A lone serine, set in a helix among largely hydrophobic neighbours, marked the binding site on a Rap1a immunity protein domain-containing protein from Pseudomonas. The binder was a 69-residue minibinder. All structures were computed, and so was every verdict on whether a change strengthened, weakened or maintained binding.

Target sequence, possibly a single domain: MKAWIGATAIIGTLASGSAMALDGNGLLSSCQTTIKYSEGDKNVSAFDVGQCTGMVDGVEGAILVLNDSVTSNMKTCYPVAGTTNIQKARIVVKYLQEHPDQLHLPASMLTVIAYMGAFPCKK

Starting binder sequence: QLTEEEIEGLTDEEMDEEFEESFKEIKKNADPAIVLAAIVLAAEYRAASSREAKVRLLEGMPELVAMAS

Backbone model:
């Protein structure tokens, strides 16, 4: 019994913070579902679509806010204008499919790494 | 590097201390992708409402270091 279960402030990315941190397995599944939805398959779990979009959008927001904090001698080149949620989902799915050995790791860190690999700075 | 079994044996306070120590060390990494990933992971850890979520996030720190270039 947890007295605050009903008072758990279920935030817009509700699945990410409640019982376990989402890992790459869950993110891969959710974002594959989200891509199917974007391609016309409306028989999909709204929870999965929300989980993917919440993660990919939230991590983008964090990167944009924090970008100046990590730019001492190295730069990040994430697009200033941002990207669409479906573009983010495709970037993440590609990375996760290419790295099955990492799927047990936290989804948020994998999402950052996927974004940084997709948008490298020019040298 | 702490194993999953060793992490599960920590008090909540010891777990928080271990996370913050790992985070402090990772922020010295030269790869901005690793540093940004660690910052995002730290925000998620600090917001987590369950021990199980915190354990999973703490286990991600050494793996993130191992992924460093």
């Amino acid at each position: 019994m947890k007295a605050w279960i009903g008072a758990t402030a279920i935030i817009g990315t509700l699945a990410s913070g409640s019982a376990m941190a989402l890992d790459g397995n869950g993110l891969l599944s959710s974002c594959q579902t989200t891509i199917k939805y974007s391609e016309g398959d409306k028989n999909v779990s709204a929870f999965d679509v929300g989980q993917c979009t919440g993660m990919v959008d939230g991590v983008e927001g964090a990167i944009l806010v924090l970008n100046d904090s990590v730019t001492s001698n190295m730069k990040t080149c994430y697009p200033v204008a941002g990207t669409t949620n479906i573009q983010k989902a495709r970037i993440v799915v590609k990375y996760l499919q290419e790295h099955p050995d990492q799927l047990h790791l936290p989804a948020s860190m994998l999402t950052v790494i996927a974004y940084m690999g997709a948008f490298p700075c020019k040298k | 590097q702490l194993t999953e079994e060793e992490i599960e044996g920590l008090t909540d306070e010891e777990m928080d201390e271990e996370f913050e120590e790992s985070f402090k060390e990772i922020k010295k990494n030269a790869d901005p992708a690793i540093v940004l990933a660690a910052i995002v992971l730290a925000a998620e850890y600090r917001a987590a409402s369950s021990r199980e979520a915190k354990v999973r996030l703490l286990e991600g720190m050494p793996e993130l270091v191992a992924m460093a270039s």

That serine, S108, formed a hydrogen bond with E44 in the binder's helix 3. The same helix laid L36, A37, I39, V40 and L41 across a nonpolar surface including target L66, P106, M109 and V112. Helix 4 reached from R56, beside target A21, to M67, beside target I113. Each candidate carried several swaps and was compared with the best design so far, the parent.

The first candidate, A33P, V35Q and A43I in helix 3, was predicted to destabilize the complex. Proline kept the alanine's contact with target M116, Q35 only grazed target M74, and I43 found no lasting partner. Binder R56 gained a hydrogen bond to the backbone of target A21, while binder A37 lost target M109. These mixed changes did not single out a cause.

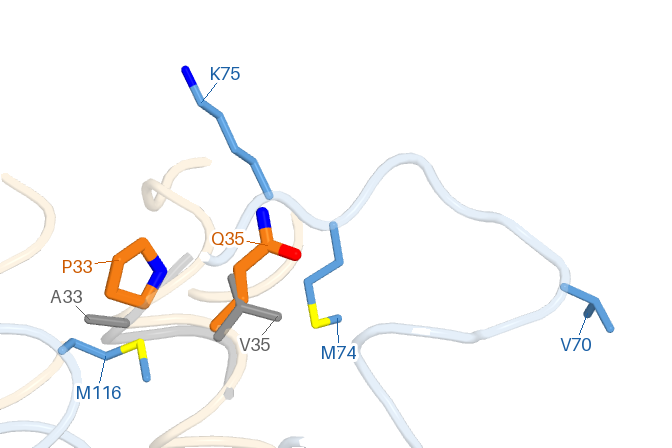
A33P and V35Q near target M74 and M116, with old side chains gray, new ones orange and target residues blue. Here and below, any dashes link polar atoms that lie close in one sampled model; the text counts only contacts that most of the models share.

Predicted affinity was also lower with D31N, L36M and L64A. Loop position 31 stayed clear of the target. L36 had rested on target L66 and T76, whereas the longer methionine reached I63, L66, V112 and M116. In helix 4, A64 still met target M109, but the smaller side chain may have covered it less well.

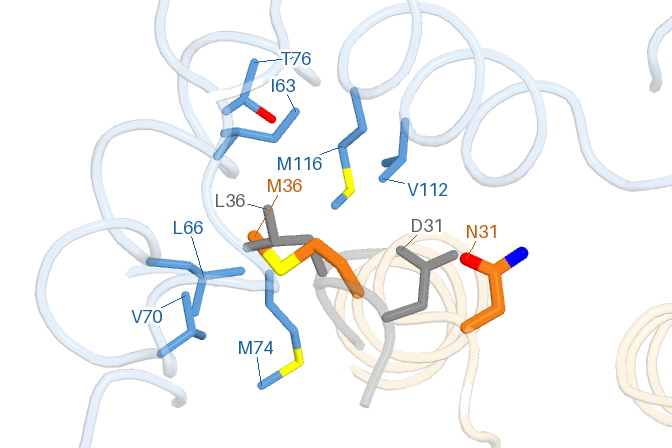
L36M and D31N, shown with target I63, L66, V112 and M116.

A43I, S50D and R56H together left predicted affinity essentially unchanged. Positions 43 and 50 had no stable target contact before or after. Where arginine had touched only target A21, histidine also lay against D23 and P106 and hydrogen-bonded to the backbone of A21 and L22. The richer contacts brought no net gain, and the starting design remained the parent.

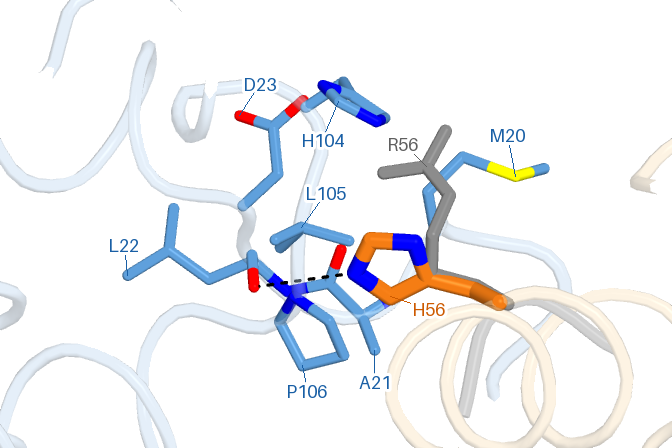
R56H beside target A21, L22, D23 and P106.

With L36Q, L41Q and S50G, the modelled interface deteriorated sharply, and the binder could not be placed reliably. The leucines had covered target L66, T76 and P106, while loop residue S50 lay outside the interface. Polar amides probably suited this greasy surface poorly, since burying them costs hydrogen bonds to water.

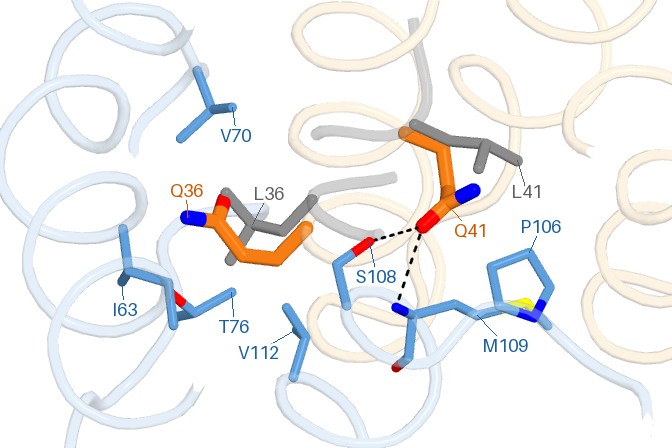
L36Q and L41Q, with target T76, P106 and V112.

The combination of I39L, L41V and R56E was computed to be strongly unfavorable, again without a trustworthy pose. The original residues had touched target L66, P106 and A21, respectively. Valine may have been too short to reach P106, and glutamate would have brought negative charge near target D23.

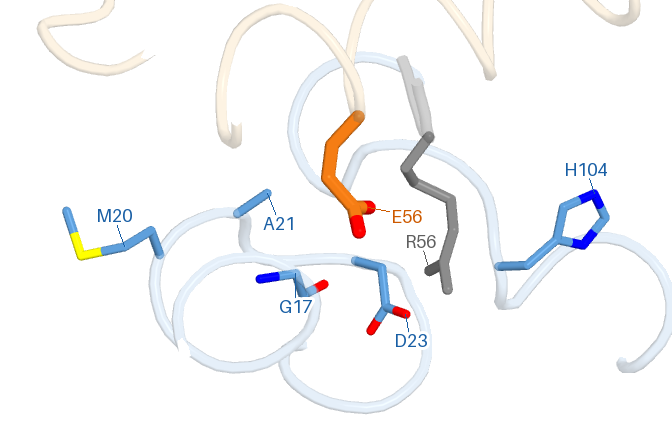
R56E near target A21 and D23.

L36F, L41A and L64F were predicted to destabilize the complex severely, leaving its geometry uncertain. Rigid rings replaced the leucines facing target L66 and M109, and alanine removed most of the side chain facing P106. Crowding, a cavity or both could have been responsible.

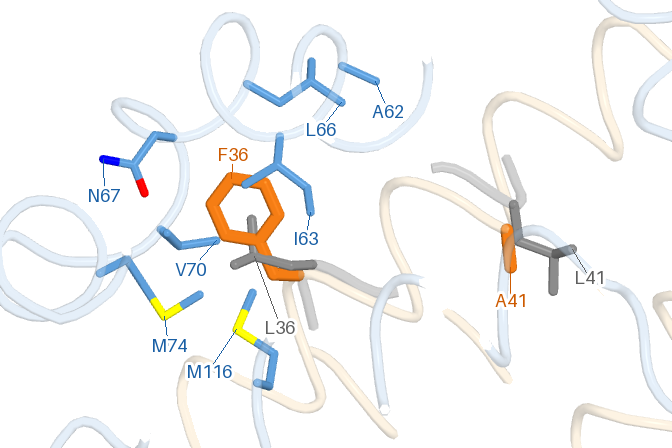
L36F and L41A, shown with target I63, L66 and M116.

For L36M, I39L and R56H, predicted affinity was higher, and all three were carried into a new parent. In a shifted pose, M36 kept the leucine's contacts with target L66 and T76 and added I63, N67 and V112, as a flexible chain on an uneven surface might. L39, like the isoleucine, met target L66. H56 lay against target A21, D23 and P106 and hydrogen-bonded to the L22 backbone. Each swap had already appeared in a candidate that brought no gain, so the benefit could be assigned only to the set.

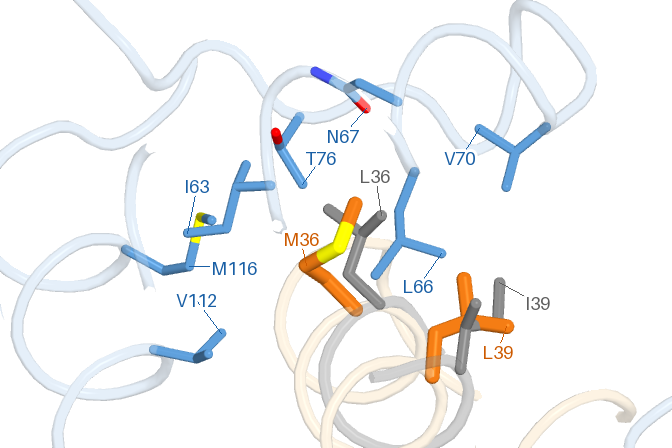
L36M and I39L among target I63, L66, N67, T76 and V112.

Introducing D16Y, L41Y and H56W was computed to be highly unfavorable and gave no dependable pose. D16, in helix 2, had been away from the target. In the parent, L41 lay against target P106 and M109, and H56 also bordered P106, so larger rings at both positions may have overfilled that region.

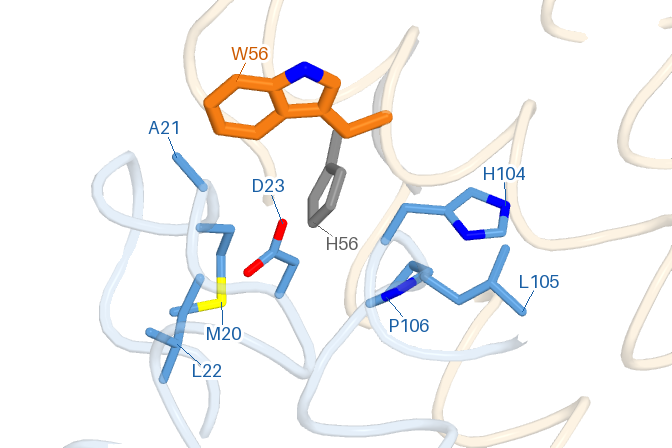
H56W, overlaid on the parent's pose, with target A21, L22, D23 and P106.

The modelled interface deteriorated greatly on making I34M, A47P and M67Q. M34 met target I113 more fully than isoleucine had, P47 brushed target T8 instead of A15, and Q67 retained a faint contact with target Q102. More centrally, binder M36 lost target T76 and binder L39 lost L66. Proline may have distorted helix 3, although its effect was not isolated.

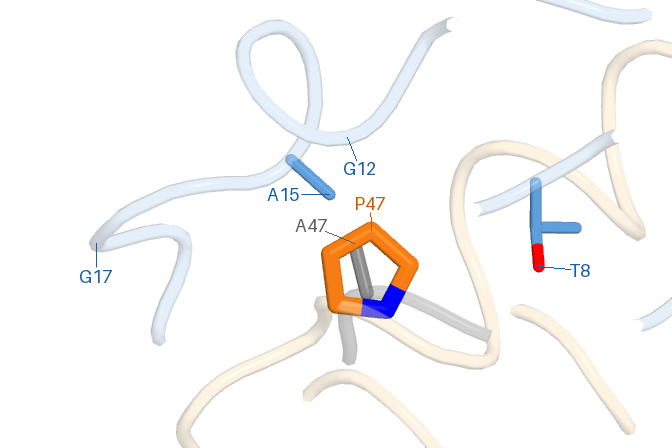
A47P near target T8 and A15.

F23Y, A43I and H56F lowered predicted affinity. In helix 2, tyrosine lost the phenylalanine's contact with target W4, and position 43 exchanged target I11 for L66. F56 kept the histidine's neighbours and added target M20, but its ring could not hydrogen-bond to the L22 backbone. The wider contact may not have repaid these losses.

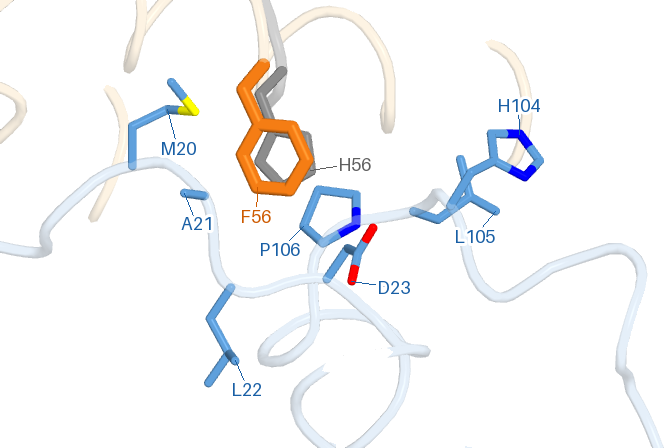
H56F with target M20, A21, L22, D23 and P106.

A large drop in predicted affinity followed A37F, S49H and H56V, and no convincing pose emerged. A37 had sat against target V112 and I113, probably with little room for a ring. Valine could not supply the histidine's hydrogen bond to target L22, while loop position 49 had had no contact to lose.

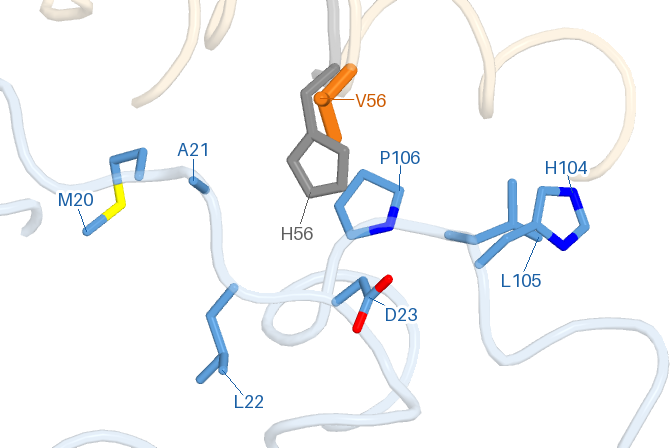
H56V, superimposed on the parent's pose, beside target A21, L22 and P106.

E20D, V40F and A42F were likewise predicted to be strongly destabilizing, with the binder's placement unresolved. Binder E20 had made no lasting contact, but V40 had rested on target V112 and A42 on target W4. Enlarging both plausibly held helix 3 away from the surface.

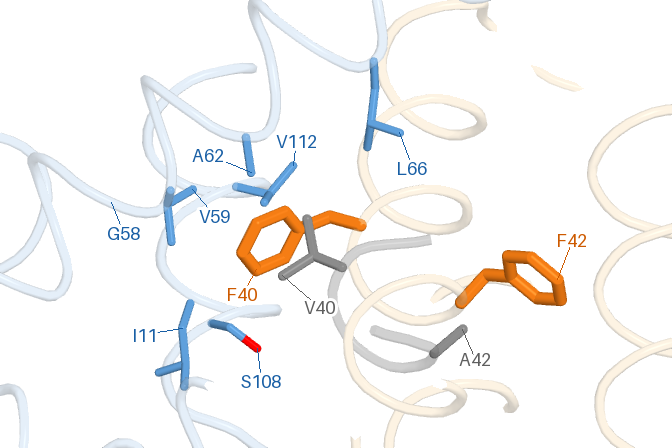
V40F and A42F, with target I11, L66, S108 and V112.

The set I34R, L57M and E63Q was computed to be markedly unfavorable. Arginine gave up a slight contact with target I113. In helix 4, M57 left the leucine's partner, target P106, and merely skimmed A21, while Q63 kept target L105 but lost M109. Binder A43 also parted from target I11. Thinner hydrophobic coverage was a possible explanation.

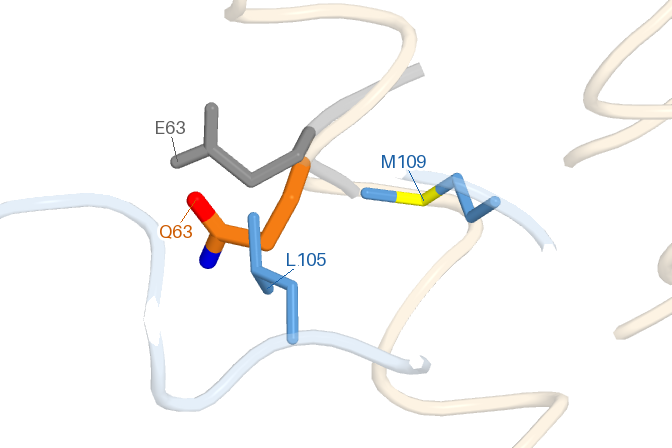
E63Q beside target L105 and M109.

After A30V, L39V and E44M, predicted affinity was far lower and the pose unreliable. Loop residue A30 had only brushed target M74. Valine shortened the side chain facing target L66, and methionine removed the carboxylate that had accepted a hydrogen bond from target S108, either of which could have loosened helix 3.

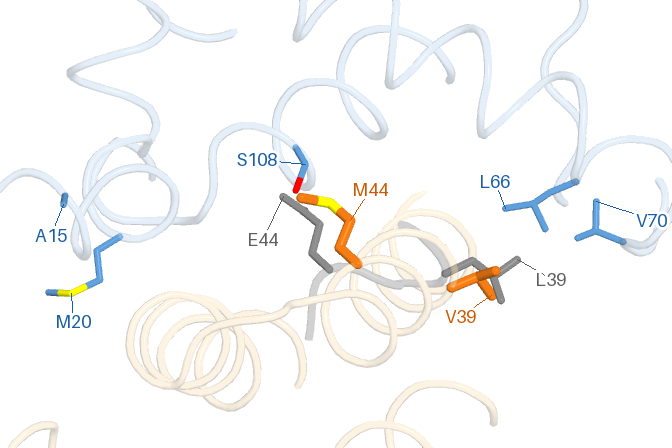
L39V and E44M, with target L66 and S108.

A33L, V40I and E44Q were also computed to be very unfavorable, yielding no credible arrangement. The first two added bulk where small residues had met target M116 and V112. Glutamine could in principle still bond to target S108, though usually more weakly than a charged glutamate.

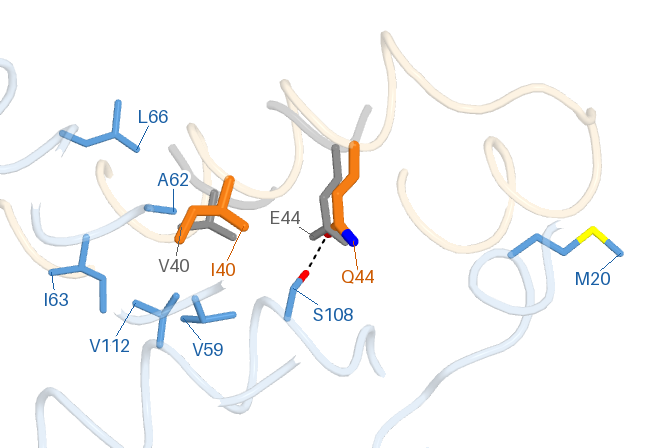
V40I and E44Q near target S108 and V112.

The modelled interface improved with E21K, A33P and A53V, and this candidate became the parent. Position 21, in helix 2, remained off the target. P33 preserved the contact with target M116 near the start of helix 3, where proline is readily accommodated. In helix 4, V53 grazed target A21 where alanine had grazed M20, and binder A43 lost target I11. The contacts did not explain the gain, and A33P had earlier been part of an unfavorable set.

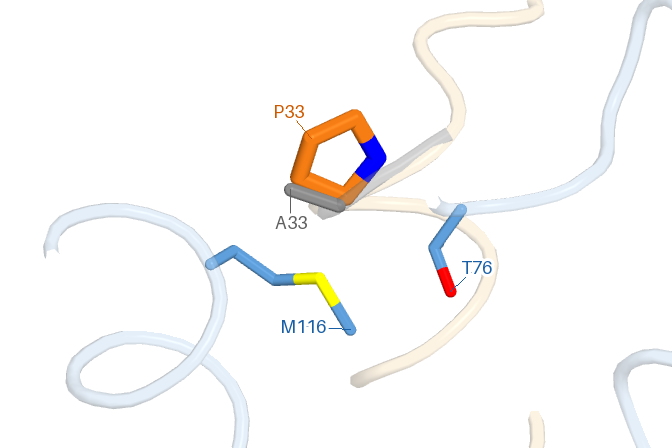
A33P with target T76 and M116.

M36I, V53I and L57T were predicted to destabilize the complex substantially. The pose moved, and I36 kept target M116 and picked up V70 but lost I63, L66, N67, T76 and V112. Binder A30 and V35 also came away from target M74. Positions 53 and 57 stayed in marginal contact with target A21 and P106, suggesting that the short, branched isoleucine at 36 could not match methionine's reach.

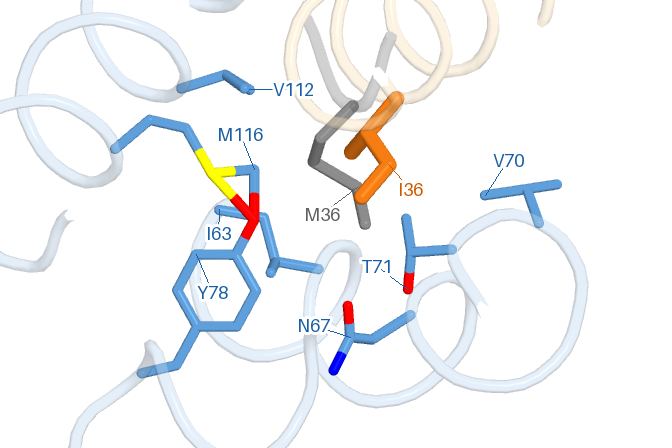
M36I among target I63, N67, V70, V112 and M116.

With P33A, A42E and H56K, predicted affinity fell. Alanine still met target M116, and position 42 had no stable contact in either form. Lysine retained only target A21, giving up D23, P106 and the L22 backbone hydrogen bond, and binder A30 lost target M74. A flexible chain may have fitted this loop less well than the compact ring.

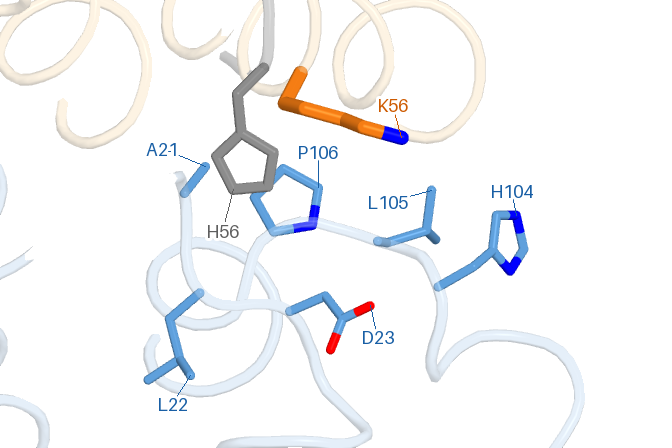
H56K beside target A21, L22, D23 and P106.

The best design overall was therefore the last parent, carrying E21K, A33P, L36M, I39L, A53V and R56H. Its interface was modelled with confidence, and its predicted affinity was far higher than that of the start.

Final binder sequence: QLTEEEIEGLTDEEMDEEFEKSFKEIKKNADPPIVMAALVLAAEYRAASSREVKVHLLEGMPELVAMAS

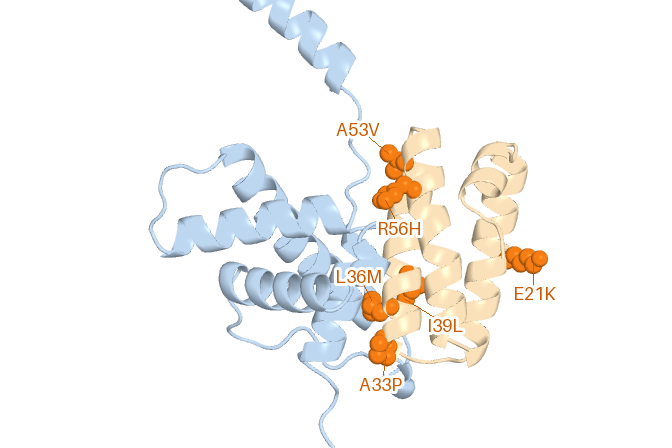
The final complex, with the target pale blue, the binder pale orange and side chains that differ from the start as orange spheres.

Although no swap was tested alone, the predictions favored a closely fitted, hydrophobic helix 3. At its centre they favored a long, flexible methionine at binder position 36, spanning target I63, L66, N67, T76, V112 and M116. Around it lay small residues at 33, 37 and 40, against target M116, I113 and V112, and leucines at 39 and 41, against target L66, P106 and M109. Helix 4 extended the cover, with E63 over target L105 and M109 and L64 also on M109. The preferred polar anchors were glutamate at 44 for target S108 and histidine at 56, whose ring could both lie against target P106 and bond to the L22 backbone.

The predictions argued against aromatic bulk at binder positions 36, 37, 40 and 41, glutamine or isoleucine at 36, and proline at 47. Every candidate that replaced L41 or E44, or exchanged H56 once it was in place, was computed to be less favorable than its parent.